User: The target is a DUF6455 domain-containing protein from Rhodobacterales, and the binder is an antibody Fv.
Target sequence: MIGYVEAPRAWSLTRGMARVAGVNLPDAVLEGWLTRAELAEMVDRCQTCTASDACTGWLSHSGRSTVLPAFCRNKTEIEALAS
Starting heavy and light chains: VH: EVQLVQSGAEVKKPGASVKVSCKASGYTFEDYWLYWVRQAPGQGLEWIGEIYPGDGAKNFNEKFKSRATLTVDTSTSTAYLELSSLRSEDTAVYYCAREDKESYWGQGTLVTVSS VL: DIQMTQSPSSLSASVGDRVTITCKASQNIRNYLAWFQQKPGKAPKGLIYSASTLFSGVPSRFSGSGSGTDFTLTISSLQPEDFATYYCQQDYDIPLTFGQGTKVEIK

Here is the predicted structure of the unmutated complex.
């Protein structure tokens, strides 16, 4: 399954960070930029991430940004998709 | 308890459309991906696509993308698969499923396409 | 599309036997492999995900192993209720694809 997601928060944070960077993650899978497995791994990183409070706070104050915060474990992957 | 209850069997003619429903209960419908699989008589399983009810995100098997429509109604916790331009090879049992660390499947809906 | 090939197509075994079913992927799918059990007239039931992790409520006589392209489902001591068809499935990339199935018959 996409993102063995038991906790909707992990998917919401992953998707939120991507949307701030202008990335639609399901569309990236459909278009072949991202495998389904890679999407599942991104969500799992958020599920095990210890910076979720910082992430929530940053998302609540952010509009659009081409640069994601350094604490984000998905920063490299999301920024690579934002082209 | 989690349940996925599907609509009843359908008999259709070639060229028609069918809409299969999958009503979810026992969990927060918006929070989990739900996927559709079919099985022709005596054959194996074939994945059609998946939908996230929370935001309408979808992935499809390219084979079905032009004929299949996945939708949800969150007010009734119900997912729908519509398959158009039916052919005899679309005769199958259609299943909805929700899987993460637990596996839940609907009871299946037989769609028969014959002239 | 990633092709999944199961072996054998069918087998007959006695209660208490150790049963092994194999699944081969046409490309590296890492551990993104699940196993399902289906009894006649019933929906499939998940047994194993991520190659080796049991779904909740699945008996411990079921186990999975492998990574990359070669995977194995093992039933350590076949029970009468294990008469079914077994499918492997990859969820590494879309479209999700299933093996052709392995029918297990009890002698």
């Amino acid at each position: 399954m996409i993102g063995y997601v038991e906790a909707p928060r992990a998917w919401s944070l992953t998707r939120g960070m991507a949307r701030v960077a202008g990335v639609n993650l399901p569309d990236a899978v459909l278009e072949g930029w991202l495998t389904r497995a890679e999407l599942a791994e991104m969500v799992d990183r958020c599920q095990t991430c210890t910076a979720s409070d910082a992430c929530t706070g940053w998302l609540s104050h952010s509009g659009r940004s081409t640069v994601l915060p350094a604490f984000c474990r998905n920063k490299t992957e999301i920024e690579a998709l934002a082209s | 308890e989690v349940q996925l209850v599907q609509s009843g069997a359908e008999v259709k003619k070639p060229g028609a459309s069918v809409k299969v429903s999958c009503k979810a209960s026992g969990y927060t419908f918006e929070d989990y991906w739900l996927y559709w699989v079919r099985q022709a008589p005596g054959q194996g399983l074939e994945w059609i696509g998946e939908i996230y009810p929370g935001d309408g995100a979808k992935n499809f098997n390219e084979k079905f993308k032009s004929r299949a429509t996945l939708t949800v109604d969150t007010s009734t916790s119900t997912a729908y698969l519509e398959l158009s331009s039916l052919r005899s090879e679309d005769t199958a049992v259609y299943y909805c499923a929700r899987e993460d660390k637990e596996s839940y499947w609907g009871q299946g809906t037989l769609v028969t396409v014959s002239s | 599309d990633i092709q999944m090939t199961q072996s054998p197509s069918s087998l007959s075994a006695s209660v208490g036997d150790r049963v092994t079913i194999t699944c081969k992927a046409s490309q590296n799918i890492r551990n993104y492999l699940a196993w399902f059990q289906q009894k006649p007239g019933k929906a499939p039931k998940g047994l194993i995900y991520s190659a080796s992790t049991l779904f909740s409520g699945v008996p411990s006589r079921f186990s999975g192993s492998g990574s990359g392209t070669d995977f194995t489902l093992t039933i350590s001591s076949l029970q009468p209720e294990d008469f079914a068809t077994y499918y492997c499935q990859q969820d590494y990339d879309i479209p999700l694809t299933f093996g052709q199935g392995t029918k297990v018959e009890i002698k």
Residues are numbered sequentially along each chain. All structures and rankings here are computed; nobody has measured binding. Take the heavy-chain E99W swap first. Is this variant predicted to outperform the starting design?

Advisor: No, it is predicted to underperform, so the start remains the best design so far. Heavy-chain Glu99, in CDR-H3, packs against the target's Met1. With Trp99 the model can't settle on a reliable pose, so no new contacts can be read. Trp is much bulkier than Glu and uncharged, and may simply not fit here.

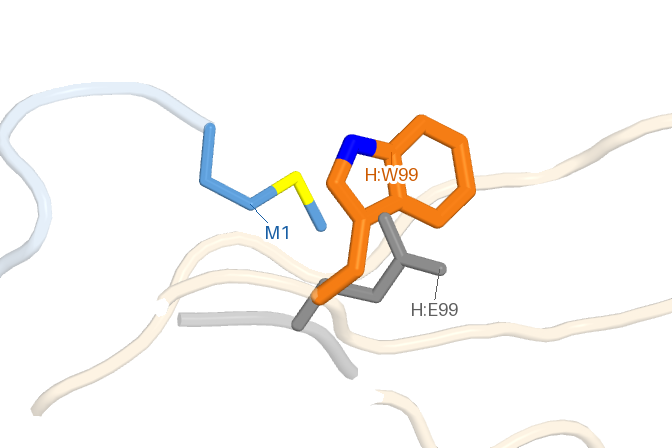
Heavy-chain E99W beside the target's Met1, with the old side chain in gray, the new one in orange and the target in blue, laid onto the earlier design's pose. In every panel, a dashed line is a polar contact in that particular model; the description keeps to bonds found in a majority of the models.

User: What is the net effect of pairing heavy-chain D100T with light-chain R30Q on that same design?

Advisor: A predicted net loss, so the start stands. Heavy-chain Asp100 sits in CDR-H3 near the target's Glu6, two like charges close together. Light-chain Arg30, in CDR-L1, forms a salt bridge with the target's Glu41. Thr removes the like charge, but Gln can't replace the salt bridge, which may be the costlier change. The variant's pose is too uncertain to check, and the swaps aren't separated.

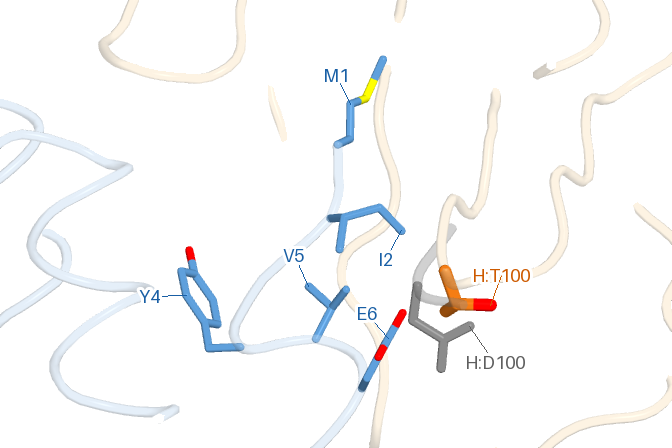
Heavy-chain D100T near the target's Met1, Ile2, Tyr4, Val5 and Glu6.

User: Does the variant with heavy-chain E99D and light-chain D91Y lose affinity?

Advisor: Yes, a loss is predicted, and the start is kept. Glu99 packs on the target's Met1, and Asp is one carbon shorter, so it may reach less well. Light-chain Asp91, in CDR-L3, makes a salt bridge with the target's Arg36 that Tyr can't make. The modelled pose is unreliable, and either swap could be responsible.

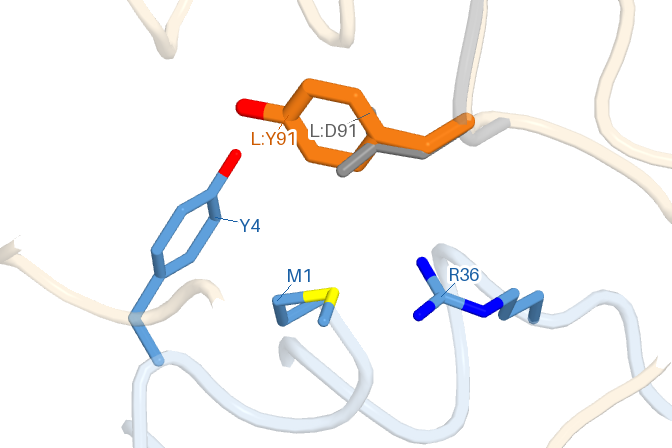
Light-chain D91Y near the target's Met1, Tyr4 and Arg36, laid onto the earlier design's pose.

User: Now light-chain Y32F alone, still on the start. Is it predicted to beat it?

Advisor: No, it is predicted to do worse, and the start stays in place. Light-chain Tyr32, in CDR-L1, packs on the target's Ala37 and hydrogen-bonds to Glu41. Phe keeps the ring but lacks the hydroxyl, so losing that hydrogen bond is the likely cost. The model offers no dependable pose for the variant.

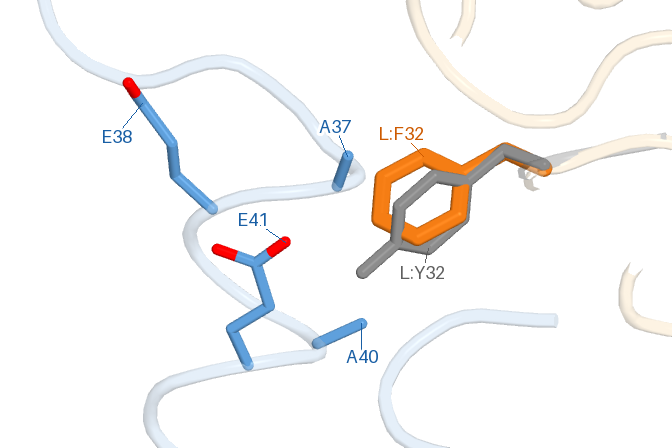
Light-chain Y32F near the target's Ala37, Glu38, Ala40 and Glu41, laid onto the earlier design's pose.

User: What is the net effect of making light-chain Y32F and D91Y together on the start?

Advisor: A predicted net gain, and this pair becomes the best design so far. Phe32 still packs on the target's Ala37, without the hydrogen bond to Glu41. Tyr91 gives up the salt bridge with Arg36 and packs on Ile2 instead. Since Y32F alone is predicted to hurt, D91Y appears to supply the gain once Phe32 is present. An aromatic ring plausibly suits a hydrophobic neighbor such as Ile2.

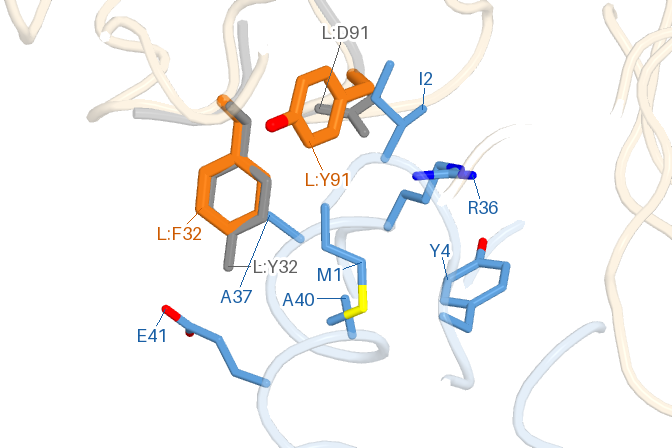
Light-chain Y32F and D91Y near the target's Met1, Ile2, Tyr4, Arg36, Ala37, Ala40 and Glu41.

User: On that design, does combining heavy-chain D55A with light-chain F32W lose affinity?

Advisor: Yes, a large loss is predicted, and the best design so far is unchanged. Heavy-chain Asp55, in CDR-H2, forms a salt bridge with the target's Arg15 and a hydrogen bond to Trp11. Ala can do neither, which probably matters. Light-chain Phe32 packs on Ala37, where the larger Trp might be crowded. No trustworthy pose emerges, and the two effects can't be divided.

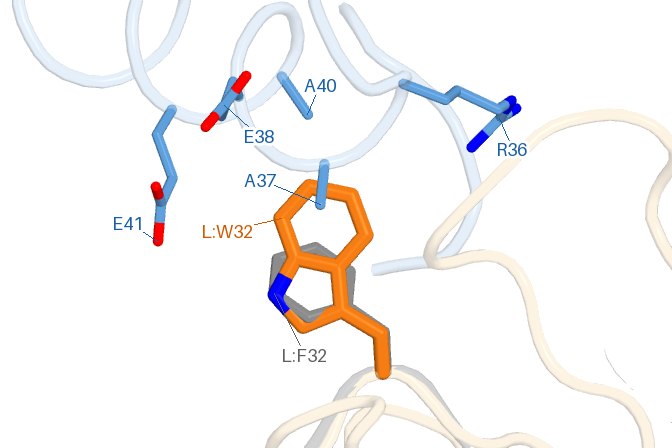
Light-chain F32W near the target's Arg36, Ala37, Glu38, Ala40 and Glu41, laid onto the earlier design's pose.

User: Would heavy-chain N59G with light-chain Y49F outperform the best design so far?

Advisor: No, it is predicted to fall far short, and nothing carries forward. Heavy-chain Asn59, in CDR-H2, hydrogen-bonds to the target's Tyr4; Gly has no side chain to do so. Light-chain Tyr49, a framework residue, packs on Ile2, and Phe changes it only by removing the hydroxyl. Losing the Asn59 side chain looks the more drastic change, but the pair leaves that unproven, and the pose is unclear.

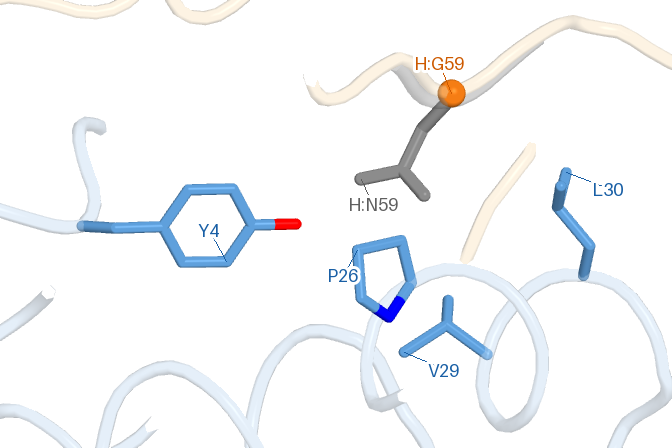
Heavy-chain N59G near the target's Tyr4, Pro26, Val29 and Leu30, laid onto the earlier design's pose.

User: What is the net effect of light-chain A34M alone?

Advisor: A large predicted net loss, so the best design so far stays. Light-chain Ala34, in CDR-L1, has no steady contact with the target, so no lost contact explains the result. Met is much longer, and may crowd its surroundings. The model gives no firm placement to test that idea.

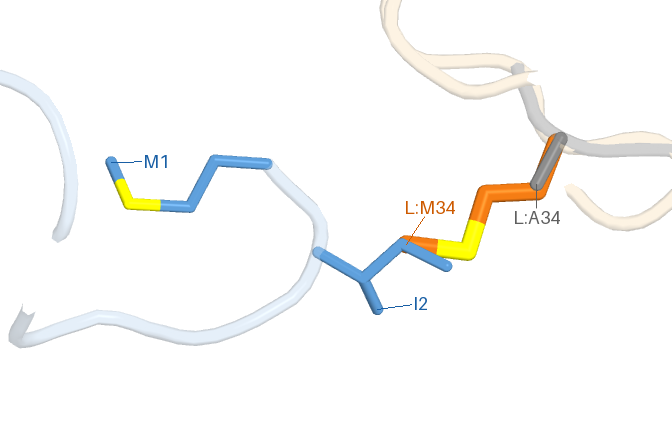
Light-chain A34M near the target's Met1 and Ile2, laid onto the earlier design's pose.

User: Does heavy-chain D100V with light-chain L96M lose affinity?

Advisor: Yes, and the predicted loss is large; the best design so far holds. Asp100 makes only slight contact with the target's Ile2, Gly3 and Val5. Light-chain Leu96, in CDR-L3, packs on Arg36. Val removes a charge, while Met is a flexible replacement for Leu. Neither contact clearly accounts for so large a drop, and the variant's pose is unresolved.

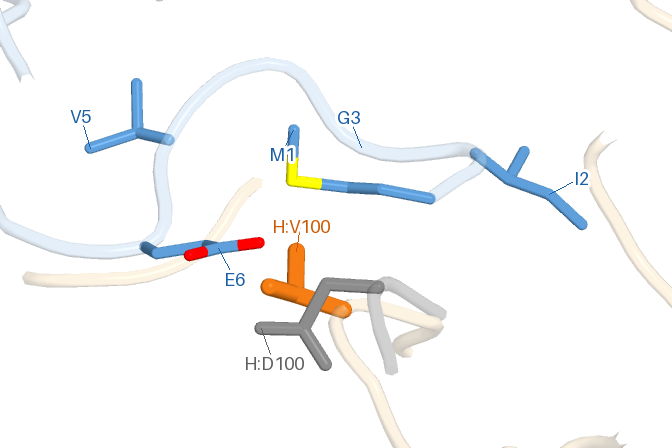
Heavy-chain D100V near the target's Met1, Ile2, Gly3, Val5 and Glu6, laid onto the earlier design's pose.

User: Do heavy-chain D55L and light-chain I94Q together outperform the best design so far?

Advisor: No, the prediction is far worse, and the design is left as it was. Leu55 can't form Asp55's salt bridge with the target's Arg15 or its hydrogen bond to Trp11. Light-chain Ile94, in CDR-L3, packs on Val29, Leu30 and Arg36, and polar Gln suits the two hydrophobic neighbors less well. Both swaps plausibly hurt, but their shares are unknown and the pose is unreliable.

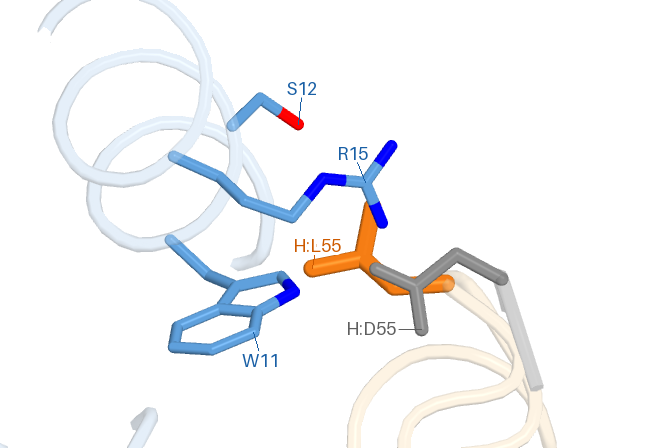
Heavy-chain D55L near the target's Trp11, Ser12 and Arg15, laid onto the earlier design's pose.

User: And the net effect of heavy-chain D31M plus D55I?

Advisor: A large net loss is predicted, with no change to the best design so far. Heavy-chain Asp31, in CDR-H1, packs on the target's Pro8. Ile55, like Leu and Ala, has no charge to pair with Arg15, so that lost salt bridge is again a likely cause. What Met31 contributes is hidden by the pairing and the uncertain pose.

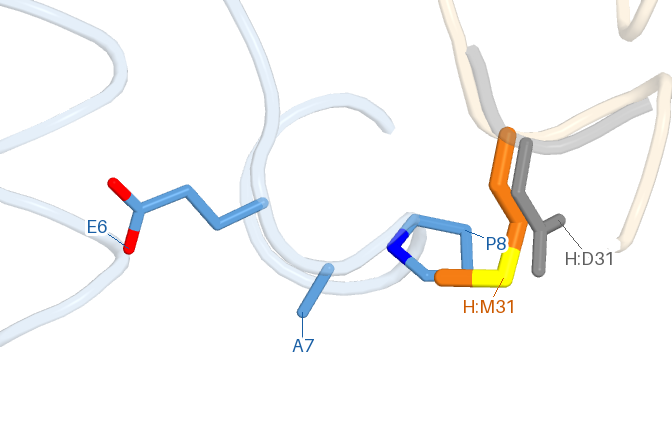
Heavy-chain D31M near the target's Glu6, Ala7 and Pro8, laid onto the earlier design's pose.

User: Does heavy-chain Y35F with light-chain D93N lose affinity?

Advisor: No, a gain is predicted, and the pair is carried forward. Heavy-chain Tyr35, in CDR-H1, only grazes the target's Ile2, Gly3 and Arg36; Phe35 packs on Met1. Light-chain Asn93, in CDR-L3, keeps Asp93's packing on Thr35 and its side-chain hydrogen bond to the backbone of Arg36. The new hydrophobic contact at Met1 may help, though the pair doesn't isolate it.

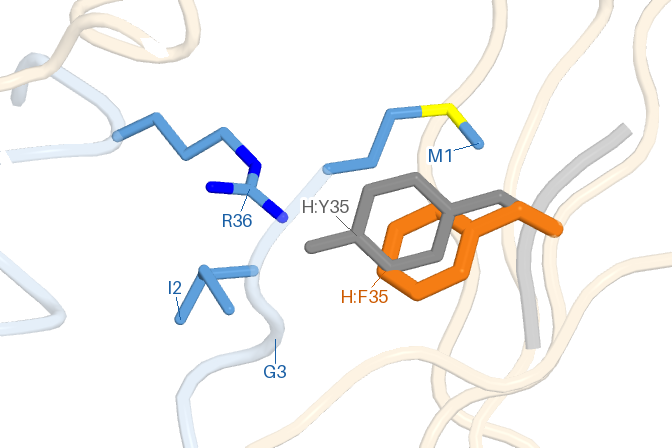
Heavy-chain Y35F near the target's Met1, Ile2, Gly3 and Arg36.

User: On this updated design, would heavy-chain F35L with D100E do better?

Advisor: No, it is predicted to do far worse, and both swaps are dropped. Leu35 loses the aromatic ring that packs on the target's Met1. Glu100 keeps the negative charge near Glu6 but is longer than Asp, so it may crowd that spot. The pose can't be trusted, and the loss can't be assigned to one swap.

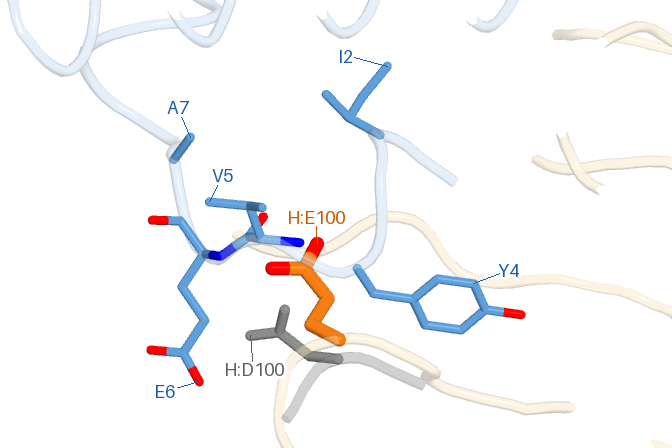
Heavy-chain D100E near the target's Ile2, Tyr4, Val5, Glu6 and Ala7.

User: What is the net effect of heavy-chain N59F alone?

Advisor: A large predicted net gain, making this the best design so far. Asn59's hydrogen bond to the target's Tyr4 goes, and Phe59 packs on Pro26, Val29, Leu30 and Leu39. A large hydrophobic ring probably suits that greasy patch better than a polar side chain. The pose shifts too: heavy-chain Trp33 moves its packing from Tyr4 to Ile2, while heavy-chain Phe60 gains Leu30 and Glu99 gains Tyr4. Light-chain Tyr49 and Phe55 lose Ile2.

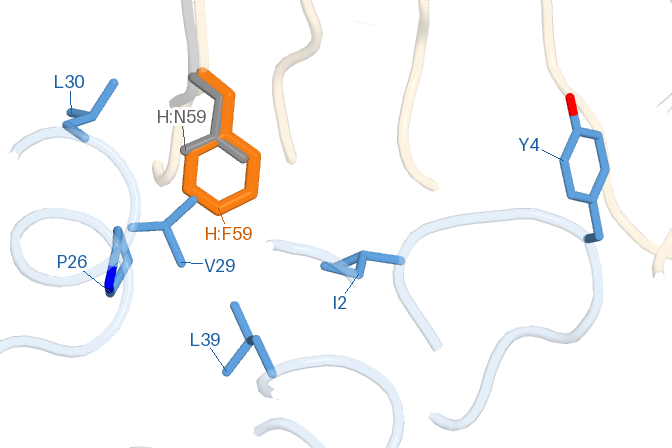
Heavy-chain N59F near the target's Ile2, Tyr4, Pro26, Val29, Leu30 and Leu39.

User: Does adding heavy-chain Y32A and G56D lose affinity?

Advisor: No, affinity is predicted to improve, and both swaps are kept. Heavy-chain Ala32, in CDR-H1, still packs on the target's Glu6 as Tyr32 did. Position 56, in CDR-H2, has no steady target contact before or after. Elsewhere, Trp33 and Glu99 gain packing on Met1, while Phe60 loses Leu30. These contacts don't show which swap helps, or why.

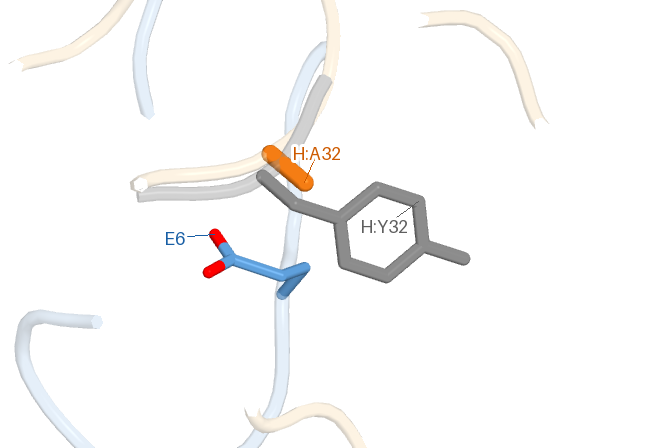
Heavy-chain Y32A beside the target's Glu6.

User: Is light-chain F32I predicted to outperform this design?

Advisor: No, performance is predicted to be on par, so Phe32 stays. Phe32 packs on the target's Ala37 and Glu41; Ile32 keeps only Ala37. Heavy-chain Glu99 also loses its packing on Met1. Ile is still hydrophobic, which may be enough beside Ala37.

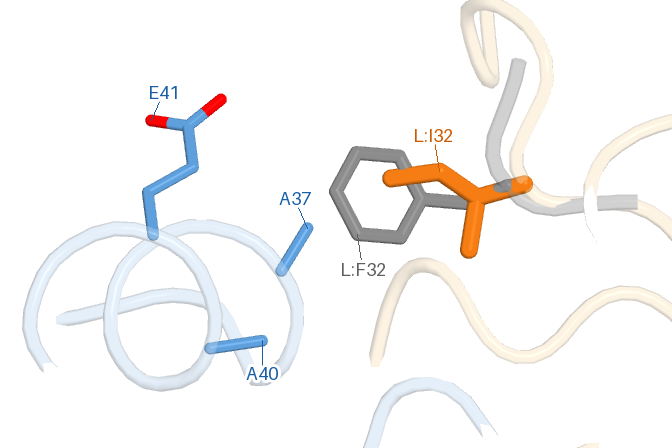
Light-chain F32I near the target's Ala37, Ala40 and Glu41.

User: And the net effect of heavy-chain F59G with light-chain I94F?

Advisor: A large predicted net loss, leaving the best design so far intact. Gly59 abolishes Phe59's packing on the target's Pro26, Val29, Leu30 and Leu39, a likely major cost. Light-chain Phe94 is bulkier than the Ile that packs on Val29, Leu30 and Arg36, and may fit poorly. The pose is unsettled, and the swaps remain unseparated.

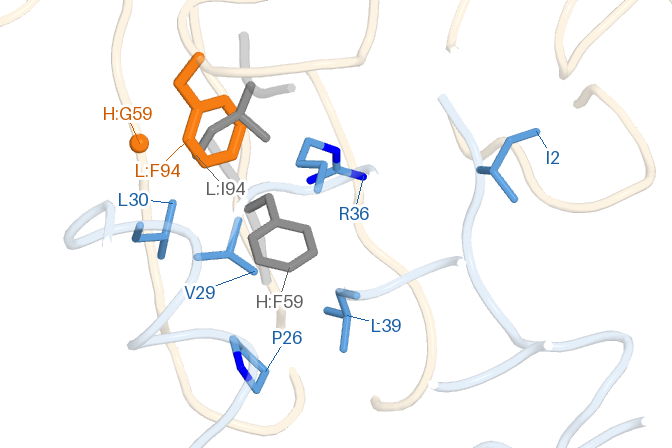
Heavy-chain F59G and light-chain I94F near the target's Ile2, Pro26, Val29, Leu30, Arg36 and Leu39.

User: Which design ends up best overall?

Advisor: The one carrying heavy-chain Y32A, Y35F, G56D and N59F with light-chain Y32F, D91Y and D93N. It is predicted to be far better than the start.
Final heavy and light chains: VH: EVQLVQSGAEVKKPGASVKVSCKASGYTFEDAWLFWVRQAPGQGLEWIGEIYPGDDAKFFNEKFKSRATLTVDTSTSTAYLELSSLRSEDTAVYYCAREDKESYWGQGTLVTVSS VL: DIQMTQSPSSLSASVGDRVTITCKASQNIRNFLAWFQQKPGKAPKGLIYSASTLFSGVPSRFSGSGSGTDFTLTISSLQPEDFATYYCQQYYNIPLTFGQGTKVEIK

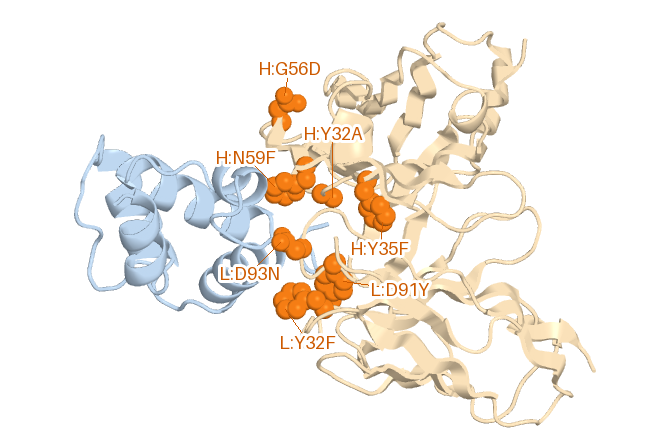
The whole final complex, with the target in pale blue, the binder in pale orange and the side chains changed from the start as orange spheres.

User: So what does this target want from a binder?

Advisor: The predictions most clearly favor a large hydrophobic side chain at heavy-chain 59, against the target's Pro26, Val29, Leu30 and Leu39. Phe helps there on its own, while both variants with Gly fare badly, though each carries a second swap. Light-chain Ile94 shares part of that patch and is best left alone; Gln and Phe were tried only in losing pairs.

At heavy-chain 55, keep Asp for the target's Arg15 and Trp11. Ala, Leu and Ile all accompany large predicted losses, again always in pairs. Heavy-chain Glu50 and light-chain Arg30 offer matching charges to Arg36 and Glu41; Glu50 is never varied, and Arg30 only within a pair.

Around the target's first few residues, aromatic side chains look useful: light-chain Tyr91 once Phe32 is present, and perhaps heavy-chain Phe35. Light-chain 32 accepts Phe or Ile about equally in the later design. Avoid enlarging light-chain Ala34, and treat heavy-chain Glu99 and Asp100 cautiously, since every replacement tried there comes with a predicted loss, though only E99W is tested alone.